User: How does a nanobody grip a site where exposed hydrophobic side chains lie beside charged ones? My target is a bacterial UPF0033 domain-containing protein.

Target sequence: MEAAVRIDTRGALCPMPILELAKAMRALAPGTLVELVSTDRGLEADLPAWCEATGNPLVRMERRERLYVGWVRKAG

Starting nanobody: QLQLVESGGGLVQAGGSLRLSCTASGSANHIGWFRQGPGKEREFVAVINIRTGRTYYVDSVKGRFTISRDNAKNTLYLQMNSLKSEDTAVYYCAAFVFTPDVELYWGKGTRVTVSS

The two are predicted to dock like this:
């Protein structure tokens, strides 16, 4: 899956990857597909929770060894 | 309007223990502790994901500090053991609420002083 924007938060602990995602989203046009990369397994819980609370669709999540990757579409 | 009230700070000798409390007036996605030592910036100490119970600690406190909670009282505890002089700081309870901007709420802080 190819995204227009990639946000690398490797090394950051939850909920910091979500804070970085939220900050980056402020500058993005609606419909933009964002890839968020983390090394913290807490992303598996936090990203769906943030997406549900804010209405930004969670398109897909994957786990690759020690990486957790989520794709989120900017709503609206 | 999430309010956080800390307590439990005080003066303790190195090697001693203290337990901090943080009572929240509402819900958050994560609640935890930050601290600010003399002349330093506020730094992360520990956090718990309220829904999952997963805890995270900065390396310098791992094995010495433990988060626990009493859901009936909506209260988070930080048990601090084997205290060192470098743990001297004002400890702040913090809560993270998932909104588009991720809102962060702070308590007023409770002072911990570790004497040698």

Advisor: It has to cover nonpolar surface while finding partners for the polar groups it shields from water. This largely helical site presents P15, I18, L19 and W50 alongside R26, D40, R41 and D46. Numbering is sequential along each chain and follows no antibody scheme. All structures and outcomes here come from computation, with nothing measured. Each variant is compared with the reference, the best design so far.

User: Is the N49R version, changed in CDR2, a better binder than the starting design?

Advisor: No, it is predicted to be far poorer. N49 hydrogen-bonds to target D46, while the arginine variant has no reliably placed complex. Arginine could pair with aspartate in principle, so its length may be the obstacle.

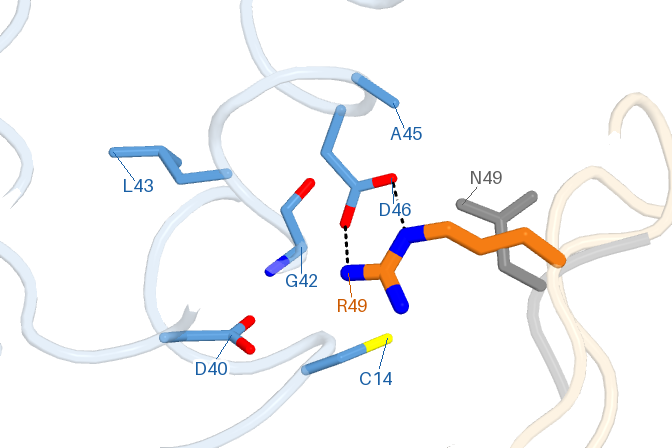
Binder N49R near target D40, G42 and D46, with the old side chain gray, the new one orange and target residues blue. In every panel, a dashed line is a polar contact in that particular model; the description keeps to bonds found in a majority of the models.

User: I need to at least match the reference. Does F98H, in CDR3, clear that bar?

Advisor: No, it falls far short in the prediction. F98 nestles among target P15, I18, D46, A49 and W50. With histidine the docking is uncertain, perhaps because a smaller, polar ring suits this mostly nonpolar pocket badly.

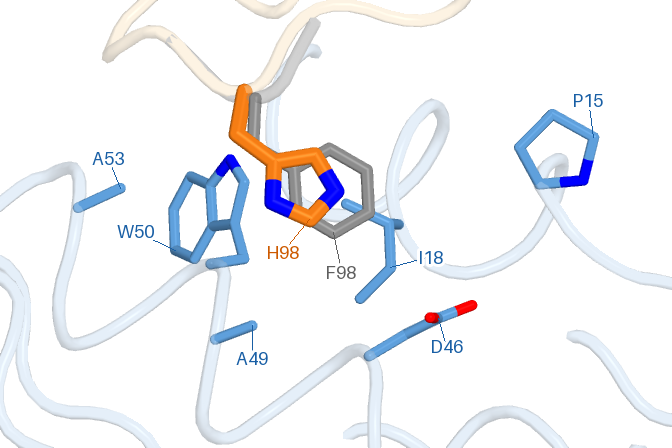
Binder F98H with target P15, I18, D46 and W50.

User: Is it true that T99N binds more poorly?

Advisor: Yes, much more poorly, as modelled. T99 makes a backbone hydrogen bond to target W50, and asparagine yields no dependable arrangement. Threonine's branched side chain may help shape CDR3 for that bond.

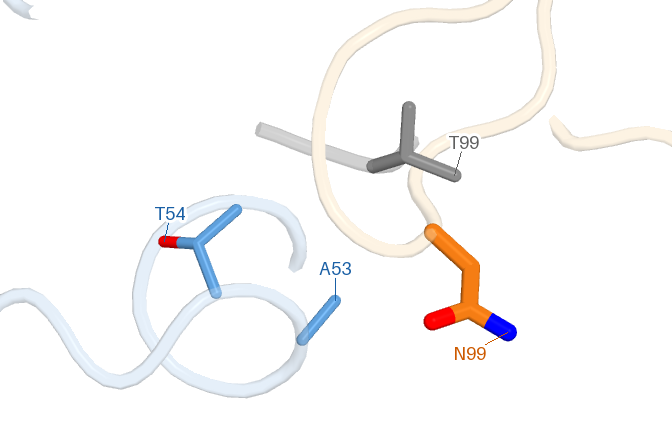
Binder T99N beside target A53 and T54.

User: Can D101A, also in CDR3, be regarded as beneficial?

Advisor: No, it is predicted to be detrimental. D101 forms a salt bridge with target R26, whereas alanine has no charge and only grazes target A22.

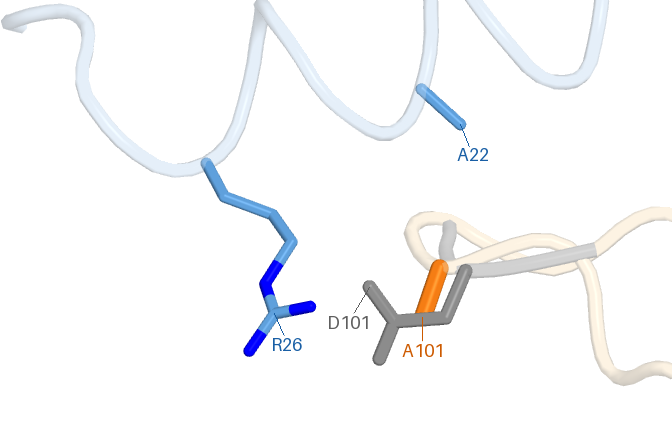
Binder D101A with target A22 and R26.

User: Is D101W worse at binding than the reference?

Advisor: Yes, computed binding is worse. Tryptophan rests against target R26 but cannot form the salt bridge. Together with alanine, this suggests that the negative charge matters more than simply reaching the arginine.

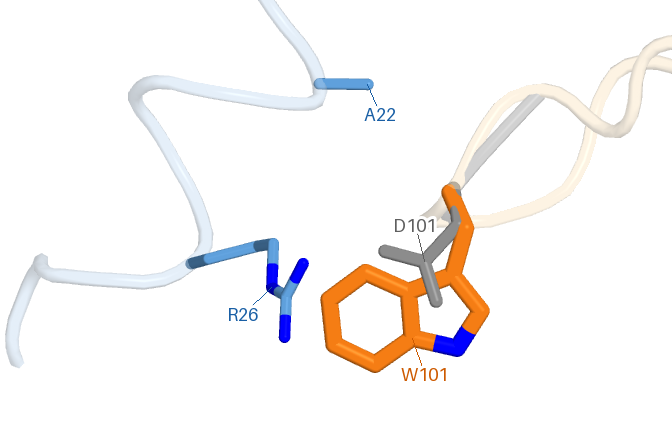
Binder D101W with target A22 and R26.

User: Does H30Y, in CDR1, make a better binder?

Advisor: Yes, it is predicted to be better and becomes the reference. Histidine lies against target P15 and hydrogen-bonds to target D46. Tyrosine keeps both interactions and adds packing against target C14 and D46, so the larger ring seems to fill more space while still serving the carboxylate. Nearby, binder Y56 gains contact with target L13 and a hydrogen bond to target D40.

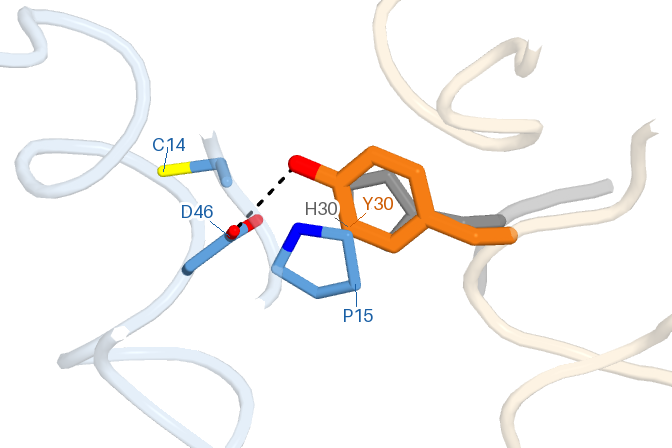
Binder H30Y with target C14, P15 and D46.

User: Is Y30F at least as good as this reference?

Advisor: No, its expected binding is far weaker, and the complex cannot be placed with confidence. Phenylalanine lacks only the hydroxyl, which points to the hydrogen bond with target D46 as a necessary companion to the ring's packing.

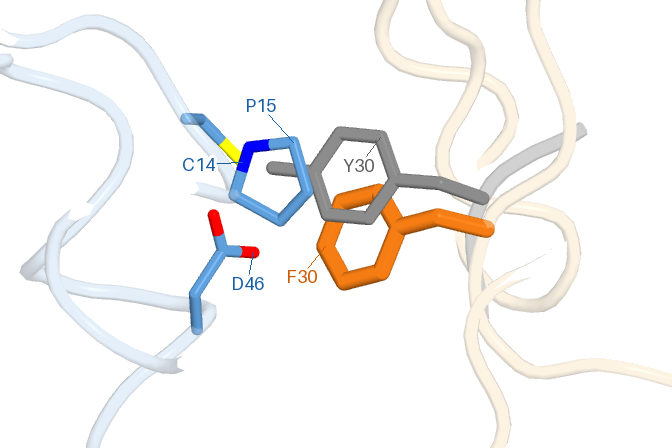
Binder Y30F with target C14, P15 and D46.

User: Does Y56L, at the edge of CDR2, weaken binding?

Advisor: No, predicted binding is stronger, and Y56L is carried forward with H30Y. Tyrosine packs against target L13, C14 and D40 and hydrogen-bonds to D40, while leucine only brushes those three. The contacts do not explain the gain.

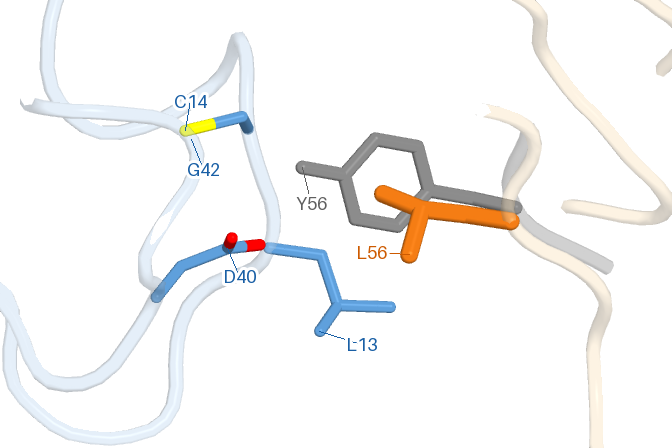
Binder Y56L with target L13, C14 and D40.

User: Does F98Q benefit engagement of the target?

Advisor: No, the modelled effect is severely detrimental, and no trustworthy pose emerges. A flexible, polar amide is probably a poor substitute for a ring seated against target P15, I18 and W50.

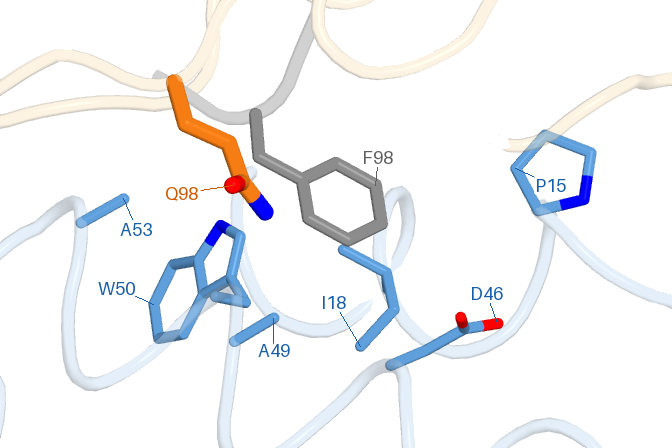
Binder F98Q with target P15, I18, D46 and W50.

User: Is F96L, in CDR3, worse than the reference?

Advisor: Yes, it is predicted to be worse. Leucine still meets target P15 and L19, as phenylalanine does, but binder F98 loses its packing against target P15, and binder V102 loses target I18. The F96 ring appears to support its neighbours' fit.

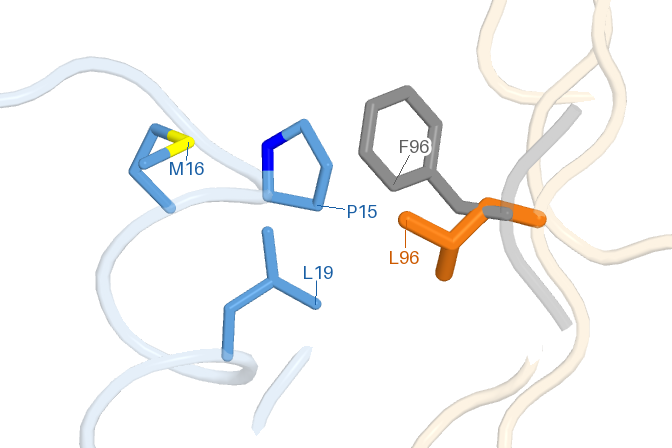
Binder F96L with target P15, M16 and L19.

User: Does V102L, later in CDR3, meet the standard of the reference?

Advisor: No, computed binding falls far below it. Both side chains touch target I18 and L19, but binder F96 trades target L19 for M16. The longer leucine may crowd a closely fitted cluster.

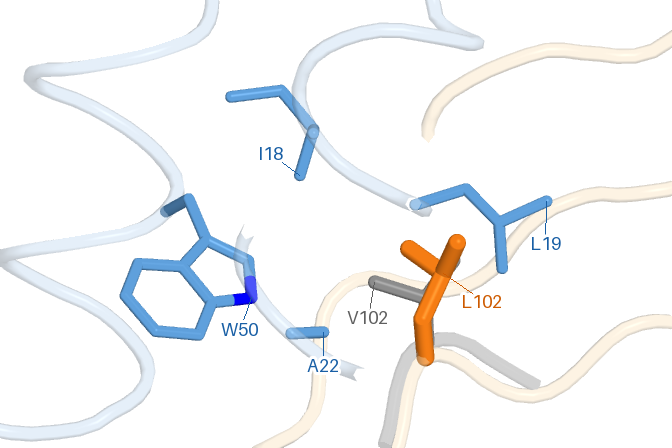
Binder V102L with target I18, L19, A22 and W50.

User: Would F96M bind more poorly than the reference?

Advisor: Yes, that is the prediction. Methionine preserves the contacts with target P15 and L19, yet binder F98 and V102 lose the same packing as with F96L. A flexible hydrophobic chain apparently cannot stand in for the flat ring.

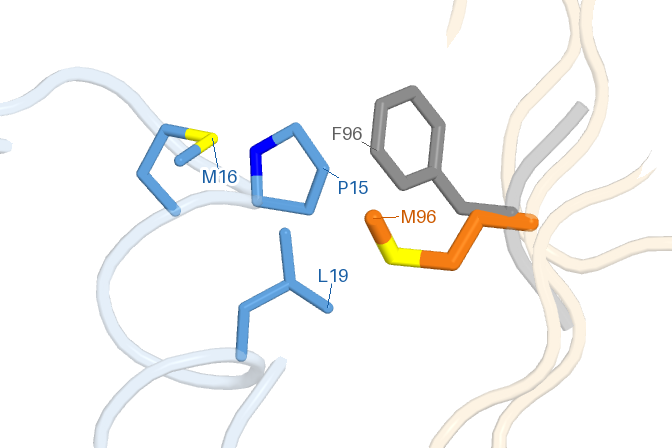
Binder F96M with target P15, M16 and L19.

User: Can F98Y be counted as a helpful replacement?

Advisor: No, it is predicted to do great harm. Tyrosine retains phenylalanine's packing partners and even adds a hydrogen bond to target D46, so the contacts leave the loss unexplained. Possibly the hydroxyl is costly to bury beside a carboxylate already served by binder Y30 and N49.

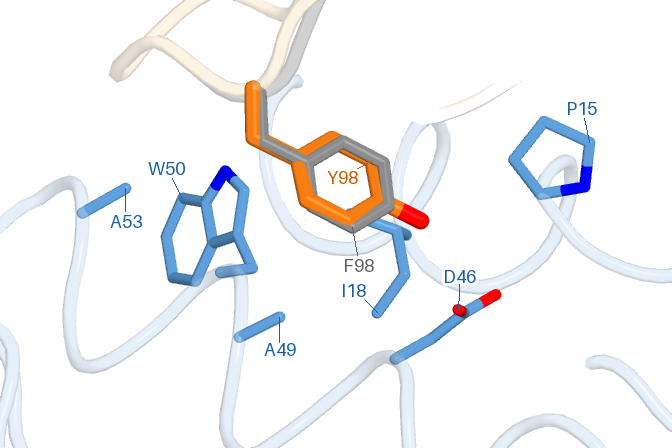
Binder F98Y with target P15, I18, D46 and W50.

User: With H30Y/Y56L in place, is F98H worse than the reference?

Advisor: Yes, it is again far worse in the prediction, with no settled binding mode. The gains elsewhere evidently do not make up for removing phenylalanine from the pocket around target I18 and W50.

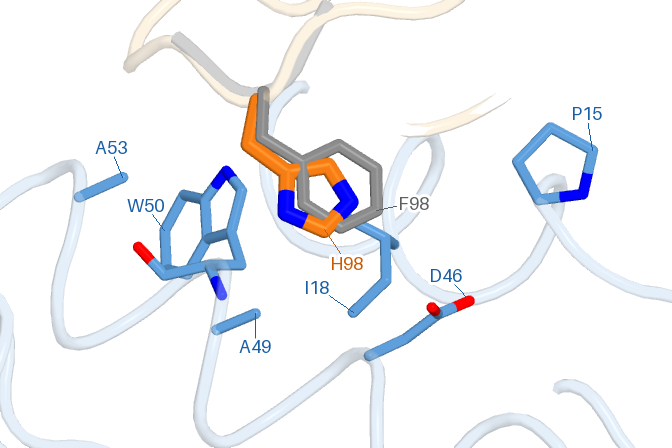
Binder F98H with target P15, I18, A49 and W50.

User: Is the Y30E version a better binder?

Advisor: No, it is expected to be much poorer, and its placement is unreliable. Glutamate removes the ring that covers target C14 and P15, and would probably repel target D46 where tyrosine donates a hydrogen bond.

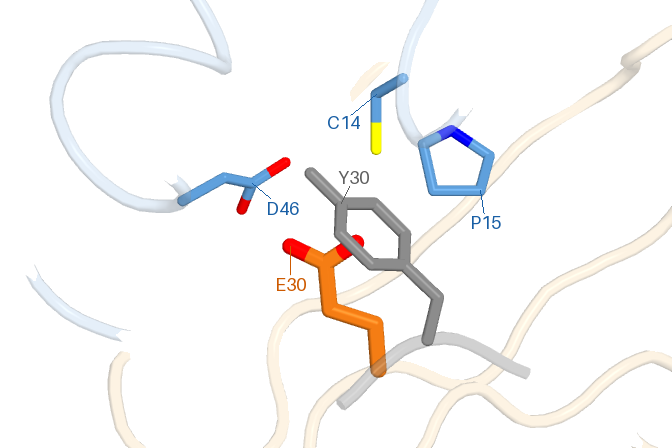
Binder Y30E with target C14, P15 and D46.

User: Does F96V at least equal the reference?

Advisor: No, modelled binding falls short. Valine keeps target P15 but no longer reaches L19, and binder V102 loses target I18. Binder L56 gains packing against target L13, apparently too little to compensate. Every replacement at 96 costs V102 the same contact, suggesting that the two positions work together.

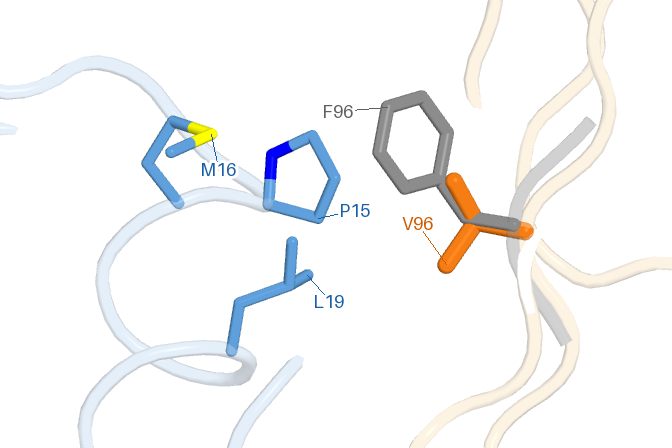
Binder F96V with target P15, M16 and L19.

User: Does R54Y, in CDR2, bind the target less well?

Advisor: No, it is predicted to bind more strongly and becomes the reference. Arginine forms a salt bridge with target D40 but also lies against the like-charged target R41. Tyrosine hydrogen-bonds to target D40 and packs along D40, R41 and G42. The likely advantage is that it relieves repulsion while still giving the aspartate a partner. Binder F44 and L56 also gain packing against target L13.

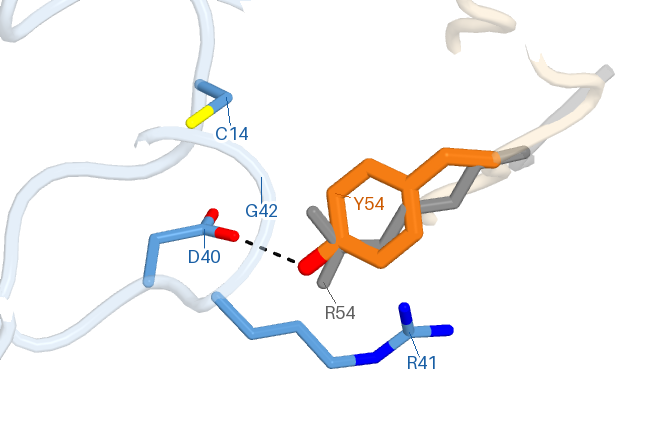
Binder R54Y with target D40, R41 and G42.

User: Is P100S, in CDR3, beneficial?

Advisor: No, it is predicted to be inconsequential, so proline stays. Proline rests on target T54, while serine makes only glancing contact with target A22, W50 and T54. That bit of packing seems to contribute little.

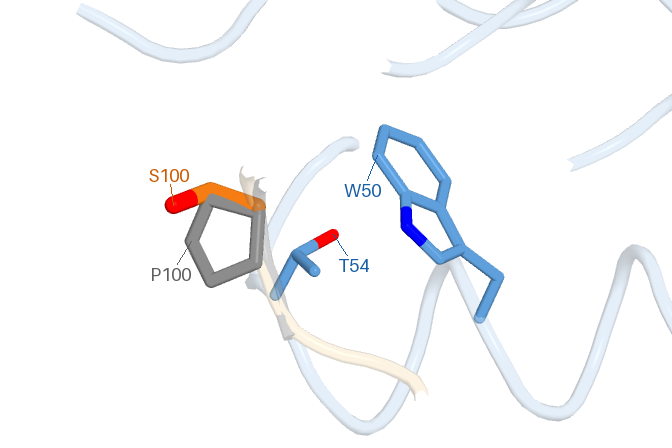
Binder P100S with target W50 and T54.

User: Which design is best overall?

Advisor: The H30Y/R54Y/Y56L variant, which is predicted to bind far better than the start and has a confidently modelled interface.

Its sequence: QLQLVESGGGLVQAGGSLRLSCTASGSANYIGWFRQGPGKEREFVAVINIRTGYTLYVDSVKGRFTISRDNAKNTLYLQMNSLKSEDTAVYYCAAFVFTPDVELYWGKGTRVTVSS

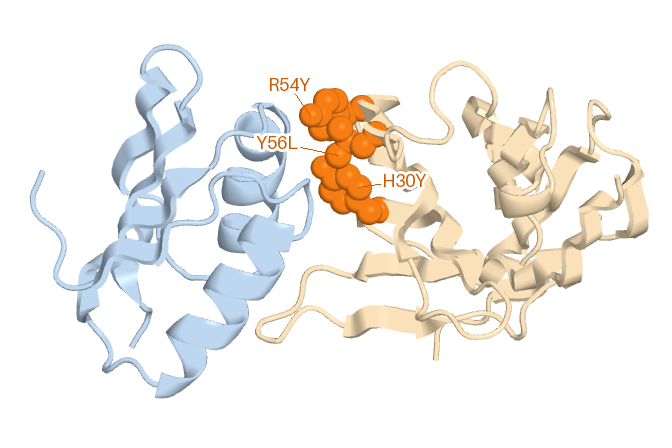
The whole final complex, with the target pale blue, the binder pale orange and the side chains that differ from the start as orange spheres.

User: What does this target want from a binder?

Advisor: The predictions favor a closely fitted hydrophobic CDR3 over target P15, I18, L19 and W50, with phenylalanine at binder positions 96 and 98 and a compact valine at 102. They also favor a partner for the charges around this patch: binder Y30 and N49 hydrogen-bond to target D46, binder Y54 serves target D40 without repelling R41, and binder D101 pairs with target R26. Threonine is preferred to asparagine at binder position 99, and leucine to tyrosine at 56, where it joins framework F44 against target L13. Binder position 100 accepts proline or serine.

The predictions disfavor polar groups at binder position 98, aliphatic replacements at 96, extra length at 102, arginine at 49 or 54, and loss of the donor at 30 or the negative charge at 101. They also show that an extra hydrogen bond is no guarantee of improvement, since F98Y adds one and fares far worse, while Y56L gives one up and fares better.